The starting design is a nanobody aimed at CutA1, a divalent ion tolerance protein from Desulfovibrionaceae, and it has no well-defined resting place on that target. Every structure and outcome here is computed, and none has been checked by experiment.

Target sequence: MSVTLVYITAGDAQEAREIGAELVMRHLAACVNIFDKMESMYWWEGEIKTASEVVLIAKTSPELVGKLTEAVKNLHSYDCPCVVALESKEGNEEFFKWVHSHTS

Starting nanobody: EVQLLESGGGEVQPGGSLRLSCAASGFPLEFFTMSWYRQAPGKQREWVSTIDSAGDTDYAESVKGRFTISRDNAKNTLYLQMSSLRAEDTAVYYCARRVRSREDGTLDKYFVWGQGTLVTVKP

Folding the sequences together gives this model.
């Protein structure tokens, strides 16, 4: 039994809160952590740009990553949002059980 | 399971006040952009006011200074305090939650609506 962390970026706190709430409401994630005040740096049209963005980390069952990704894509203002899954190796088994019980 | 239930409408004299309520169930209202809309007989539904998840508010020019949107997160309820009411404010008022969807590859916005509450300002 493992848990997948899904790293998501959003354009602002309002978008992050709405996406996070939807994922939890739909049982696609057991919980979401929201980290406001993140600075992004990236290439855009030949220039390096910066932006103030928000990070979400969703905790879910590995089998739901596909459905979670599709939900984020449908909710997100970006055409190509950052949604990246990170598989866990090991951790607190009671927390892992809790995640699975809220994503099934 | 998601429900929005408006209340507080009624008849009032010009210059009077009313407070509308919208009880939300099935979702935590605090995390979503919430709005009031209204529809007068024979007219299109028009935007009145919005409060976003950060608590920032915005108002249609026709109601600015007279209406105040607010929420009580503990009661999961949205409010519209209306003052200095005029005949042109007569309408059915709707509570709305904004929802986004990229069903066809294009980001669309749509609303989950309540049933509405009638406000009548007598001549």
């Amino acid at each position: 039994m493992s848990v997948t962390l899904v790293y998501i970026t959003a354009g602002d706190a309002q978008e992050a809160r709405e996406i996070g709430a939807e994922l939890v409401m739909r049982h696609l994630a057991a919980c979401v952590n929201i980290f406001d005040k993140m600075e992004s740096m990236y290439w855009w049209e030949g220039e390096i740009k910066t932006a103030s963005e928000v990070v979400l980390i969703a905790k879910t069952s590995p089998e739901l990553v596909g459905k979670l990704t599709e939900a984020v894509k449908n909710l997100h203002s970006y055409d190509c949002p950052c949604v990246v899954a990170l598989e866990s190796k090991e951790g607190n088994e009671e927390f892992f059980k809790w995640v699975h019980s809220h994503t099934s | 399971e998601v429900q929005l239930l408006e209340s507080g409408g009624g008849e009032v004299q010009p210059g009077g006040s009313l407070r509308l309520s919208c009880a939300a169930s099935g979702f935590p209202l605090e995390f979503f952009t919430m709005s009031w809309y209204r529809q007068a007989p024979g007219k299109q539904r028009e935007w009145v006011s919005t409060i976003d998840s950060a608590g920032d508010t915005d108002y249609a020019e026709s109601v600015k200074g007279r209406f105040t949107i607010s929420r009580d997160n503990a009661k999961n309820t949205l409010y519209l305090q209306m003052s200095s009411l005029r005949a042109e404010d007569t309408a059915v008022y709707y509570c709305a939650r904004r929802v986004r969807s990229r069903e066809d590859g294009t980001l669309d916005k749509y609303f989950v609506w309540g049933q509405g509450t009638l406000v009548t300002v007598k001549p």

Residues are numbered sequentially along each chain, not by an antibody scheme. All changes are to the nanobody, whose binding loops are CDR1, CDR2 and CDR3. Each mutant is compared with the parent sequence, the best design so far.

What do p.Phe32Ala in CDR1 and p.Arg102Ser in CDR3 do? Both shorten large side chains that have no reliable contacts.

Result: The mutant is predicted to bind worse and is dropped. It too lacks a settled position, so contacts cannot explain the difference.

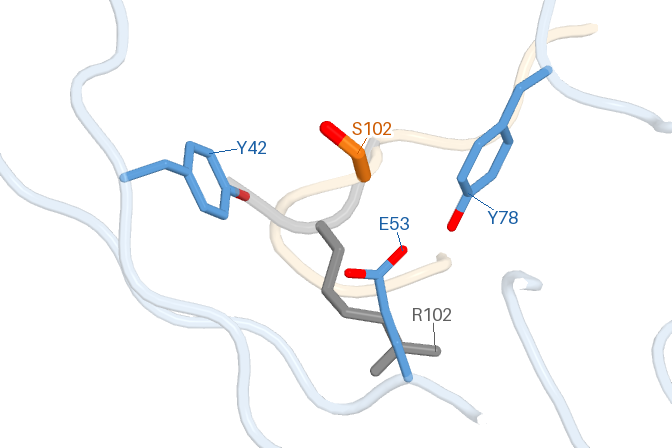
The p.Arg102Ser site, with the parent overlaid on the mutant's pose: old side chain gray, new one orange, and target Tyr42, Glu53 and Tyr78 blue. Only one of the repeated predictions is pictured each time, with dashes for its possible hydrogen bonds; the discussion ignores those that don't recur across predictions.

How about a more positive charge, through p.Glu30Gln in CDR1 and p.Leu107Lys in CDR3? Neither old residue has an identifiable partner.

Result: Weaker binding is predicted, and the parent sequence stays. The placement remains uncertain, and so does the cause.

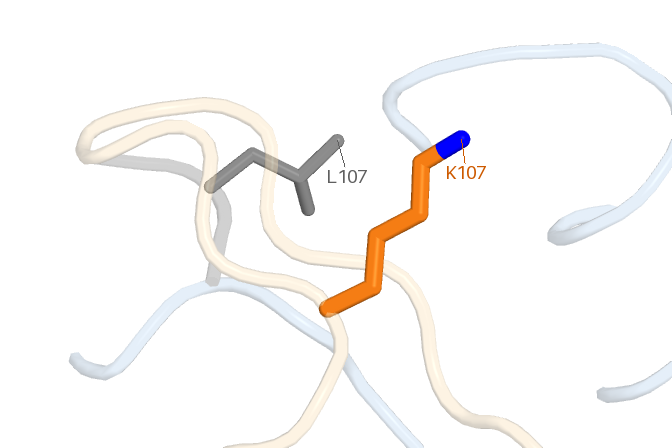
The p.Leu107Lys site, with the parent overlaid on the mutant's pose.

What if two CDR3 arginines, also without assignable contacts, give way through p.Arg100His and p.Arg102Met?

Result: The pair is predicted to be harmful and is left behind. Again, no dependable interface offers a reason.

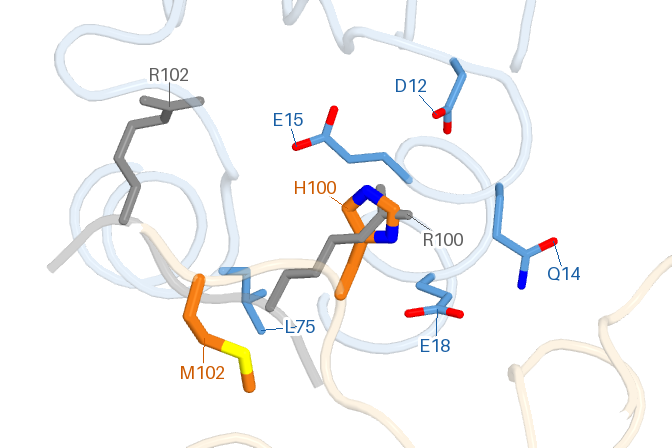
An overlay of p.Arg100His and p.Arg102Met near target Asp12, Gln14, Glu15, Glu18 and Leu75.

Suppose each loop changes, with p.Thr33Ile in CDR1, p.Ala54Asp in CDR2 and p.Ser101Ile in CDR3. None of the old residues has a defined contact. What follows?

Result: This mutant is predicted to bind better and becomes the parent sequence. It takes a definite position against the target's helices and an adjoining loop. Ile33 rests on target Gln14, Asp54 forms a salt bridge with target Arg17, and Ile101 just grazes target Asn74. The packing and charge pairing plausibly anchor the nanobody, though no single change can be credited.

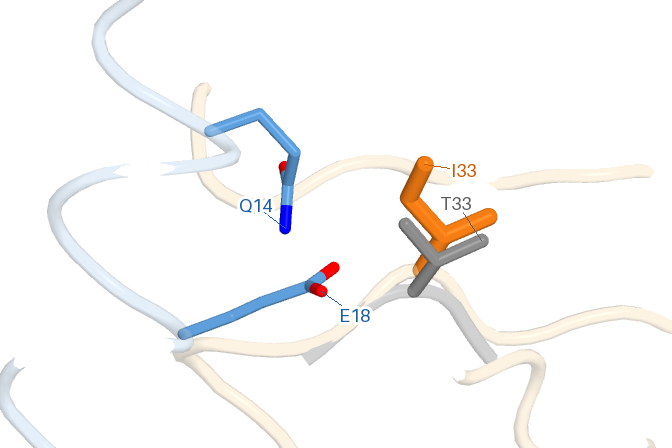
The p.Thr33Ile change beside target Gln14 and Glu18.

What comes of p.Phe31Glu, p.Ile101Thr and p.Leu107Tyr? In CDR1, Phe31 lies against target Arg17 and Ala21, while its backbone hydrogen-bonds to target Gln14. In CDR3, Ile101 brushes target Asn74 and Leu107 meets target Ser77.

Result: Binding is predicted to be far weaker, and the mutant is discarded. The defined placement disappears, perhaps partly because a charged glutamate cannot supply the ring's broad packing surface.

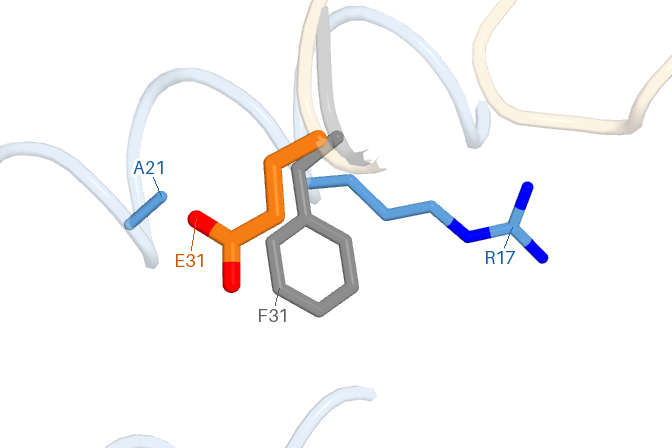
The p.Phe31Glu change, overlaid on the parent's pose, with target Arg17 and Ala21.

Does it matter where a proline sits? Consider p.Pro28Leu with p.Arg102Pro. Pro28 in CDR1 touches target Met25. Arg102 lies against target Asn74, shares a backbone hydrogen bond with it, bonds to the target's backbone at His76, Ser77 and Tyr78, and pairs with target Asp79.

Result: The mutant is predicted to bind worse, has no clear position, and is not kept. Proline has neither arginine's charge nor its hydrogen-bond donors, which probably costs that network, although the leucine may contribute.

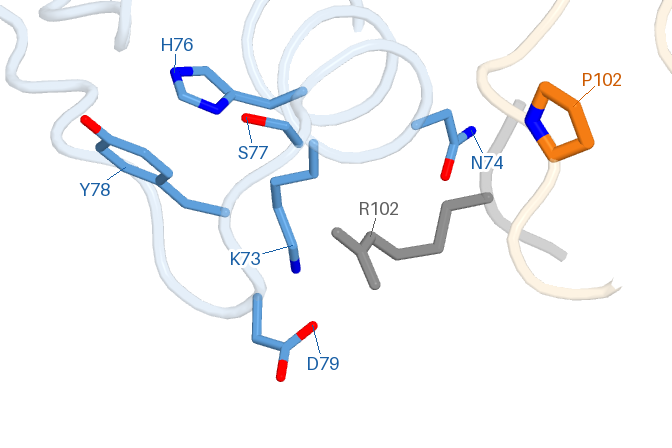
The p.Arg102Pro change, overlaid on the parent's pose, with target Lys73 through Asp79.

How do p.Phe27Ile, p.Arg100Thr and p.Leu107Trp fare? Phe27 in CDR1 leans on target Met25, Arg100 skims target Asn74 and Leu75, and Leu107 sits against target Ser77.

Result: Together they are predicted to be very harmful, so the parent sequence stands. No reliable arrangement remains. Lost ring packing, lost charge or crowding by tryptophan could each be responsible.

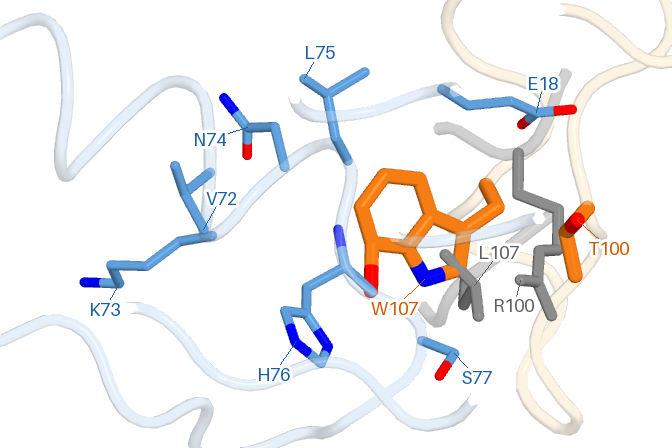
The p.Leu107Trp and p.Arg100Thr changes with target Glu18 and Val72 through Ser77.

What happens when two nonpolar residues turn polar, through p.Phe32Arg and p.Leu107Gln? Phe32 nestles among target Glu18, Ala21, Glu22 and Met25, and Leu107 contacts target Ser77.

Result: Far worse binding is predicted, with no settled placement, and neither change is retained. Arginine might seem suited to the nearby glutamates, but the alanine and methionine probably favor a nonpolar ring. The glutamine's share is unknown.

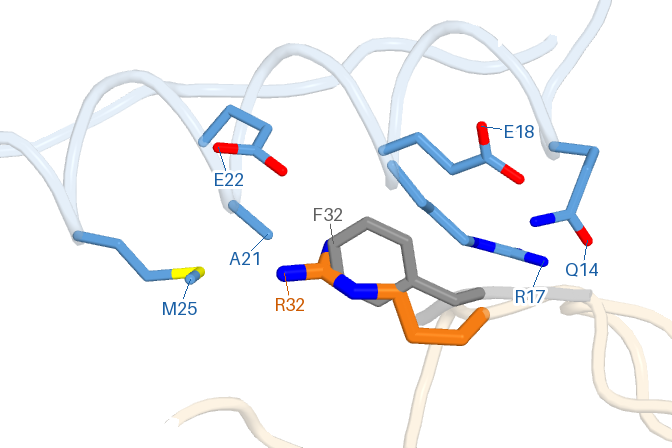
The p.Phe32Arg change, overlaid on the parent's pose, near target Glu18, Ala21, Glu22 and Met25.

What would you expect from p.Ile33Ala, p.Ser53Gly and p.Arg98Tyr? Ile33 touches target Gln14. Ser53 in CDR2 hydrogen-bonds to target Gln14 and Arg17, and its backbone also bonds to that glutamine. Arg98 in CDR3 only just reaches target Glu18.

Result: This mutant is predicted to bind much more weakly and is set aside. Its position is unresolved. Trimming two side chains may undo the hold on target Gln14, while tyrosine removes a positive charge near an acid.

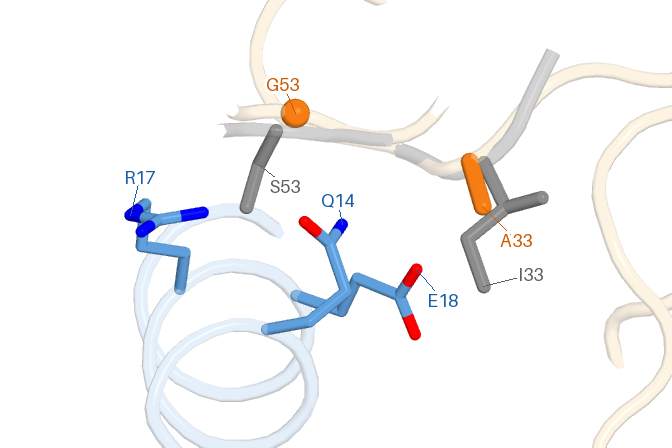
The p.Ser53Gly and p.Ile33Ala changes with target Gln14, Arg17 and Glu18.

What about p.Glu30Gln in CDR1 and p.Glu103Lys in CDR3, where neither glutamate consistently touches the target?

Result: Tighter binding is predicted, and both changes enter the parent sequence. The new residues make no lasting contact either, but Arg98 gains a salt bridge to target Glu18 and Leu107 gains packing against target His76. A more positive nanobody may suit this acid-rich site. The same p.Glu30Gln appears in an earlier losing mutant, so its own effect is unclear.

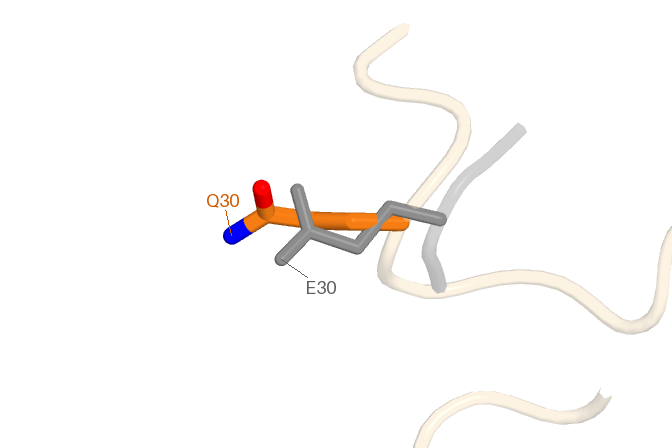
The p.Glu30Gln change, with no target residue near enough to draw.

Where do p.Ser53Tyr and p.Leu107Ile lead? Ser53 holds its hydrogen bonds to target Gln14 and Arg17, and Leu107 now lies across target His76 and Ser77.

Result: The combination is predicted to be strongly harmful and is rejected. The nanobody no longer settles in place. Tyrosine keeps a hydroxyl but is probably too large for serine's spot, and isoleucine's different branching may also matter.

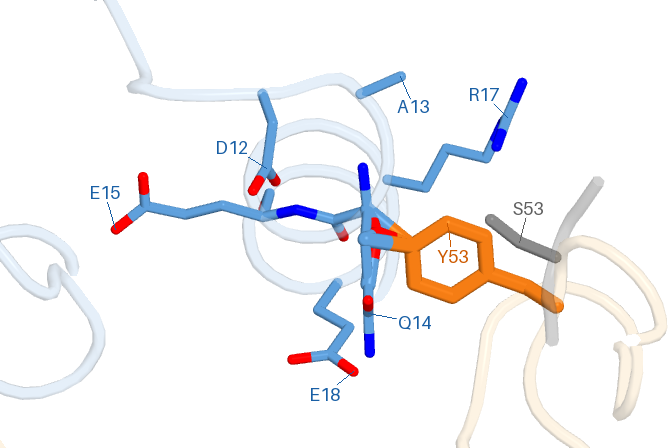
The p.Ser53Tyr change among target Asp12 through Glu15, Arg17 and Glu18.

How does the interface respond to p.Phe31Trp and p.Arg97His? Phe31 covers target Arg17 and Ala21 and bonds through its backbone to target Gln14. Arg97 in CDR3 forms a salt bridge with target Glu22.

Result: The mutant is predicted to bind far worse and goes no further. Trp31 keeps the packing and adds target Ile34 but loses the backbone bond, and His97 offers target Glu22 only a hydrogen bond. The nanobody shifts, and its Pro28, Phe32 and Ile33 lose their packing against target Met25, Glu18 and Gln14, respectively. These losses seem to outweigh the added contact.

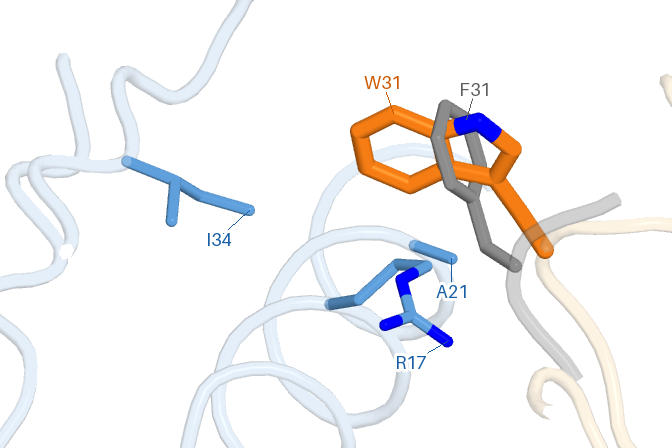
The p.Phe31Trp change with target Arg17, Ala21 and Ile34.

What is the effect of p.Arg97His, p.Arg98Leu and p.Arg100His together? Arg97 pairs with target Glu22 and Arg98 with target Glu18. Arg100 now bridges to target Glu15 and Glu18 and presses against target Glu15 and Leu75.

Result: Much weaker binding is predicted, without a dependable placement, so the arginines stay. Leucine and mostly neutral histidine presumably cannot complement the target's row of glutamates.

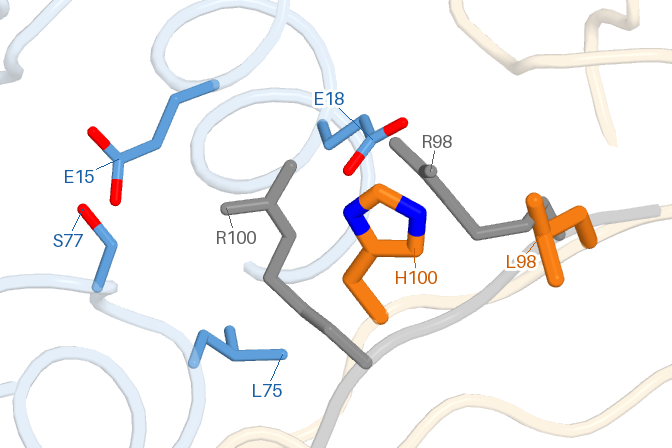
The p.Arg100His and p.Arg98Leu changes with target Glu15, Glu18, Leu75 and Ser77.

And if neighboring rings are replaced, through p.Phe31Glu and p.Phe32Asn? Phe31 engages target Gln14, Arg17 and Ala21, while Phe32 meets target Glu18, Ala21, Glu22 and Met25.

Result: These changes are predicted to be very harmful and are not carried forward. No clear position survives, probably because smaller polar side chains cannot cover this helix face as the rings do.

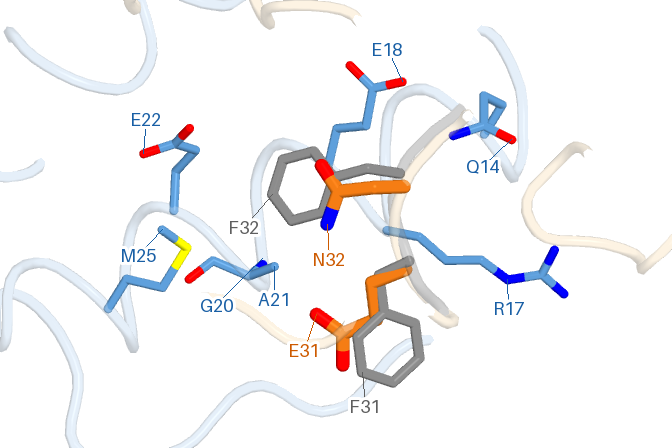
The p.Phe31Glu and p.Phe32Asn changes, overlaid on the parent's pose, near target Arg17, Glu18, Ala21, Glu22 and Met25.

What of p.Phe31Ser with p.Asp54Tyr? Both old residues contact target Arg17, Phe31 by packing and Asp54 by a salt bridge. Phe31 also meets target Ala21 and Gln14.

Result: The mutant is predicted to bind worse, and the parent sequence remains. Ser31 keeps the backbone bond to target Gln14 and packing against Arg17, but loses target Ala21, which the nanobody's Pro28 picks up. Tyr54 rests on target Ala13 and bonds to its backbone, while Leu107 leaves target His76. The new contacts apparently fail to repay the lost ring and salt bridge.

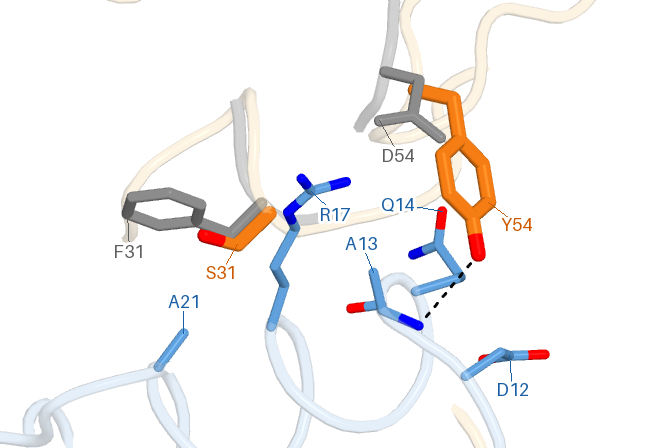
The p.Phe31Ser and p.Asp54Tyr changes with target Asp12, Ala13, Gln14, Arg17 and Ala21.

How do p.Ile101Ser and p.Phe111Leu, both in CDR3, turn out? Ile101 lightly brushes target Asn74, and Phe111 has no persistent target partner.

Result: The pair is predicted to be helpful and is kept. Ser101, the starting residue restored, still only grazes target Asn74, and Leu111 finds no regular partner. These contacts do not explain the gain.

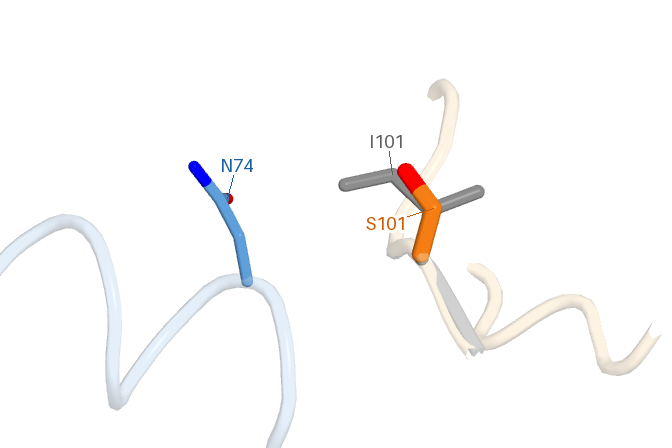
The p.Ile101Ser change beside target Asn74.

The best design overall carries p.Glu30Gln, p.Thr33Ile, p.Ala54Asp, p.Glu103Lys and p.Phe111Leu. It is predicted to bind far better than the start, with moderate confidence in the modelled interface.

Final sequence: EVQLLESGGGEVQPGGSLRLSCAASGFPLQFFIMSWYRQAPGKQREWVSTIDSDGDTDYAESVKGRFTISRDNAKNTLYLQMSSLRAEDTAVYYCARRVRSRKDGTLDKYLVWGQGTLVTVKP

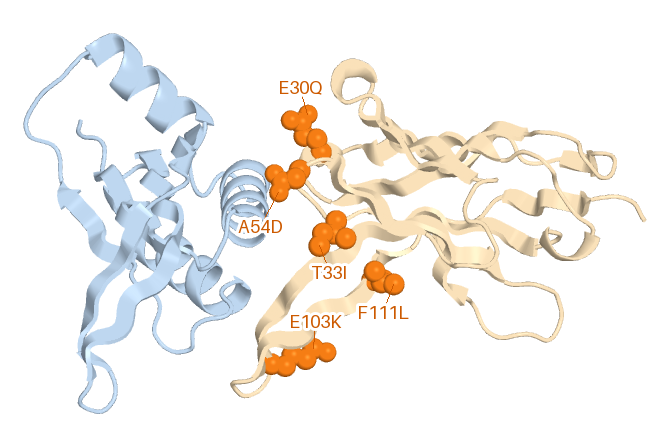
The whole final complex, with the target pale blue, the nanobody pale orange, and side chains that differ from the start as orange spheres.

So what does this target want? The predictions favor nonpolar CDR1 side chains along its helix: Phe27 and Pro28 on target Met25, Phe31 and Phe32 around target Ala21, and Ile33 on target Gln14. In CDR2, they favor a small hydrogen-bonding Ser53 and an acidic Asp54 facing target Arg17. In CDR3, they favor arginines at 97, 98 and 100 opposite target Glu22, Glu18 and Glu15. Arg102 reaches the target's loop backbone and Asp79, with Leu107 lying against the same loop. Less negative charge beside the interface may also help.

Because the changes always come in groups, these assignments are inferences. Still, the predictions argue against making the CDR1 rings polar, adding bulk at nanobody positions 31 or 53, or removing the CDR3 arginines.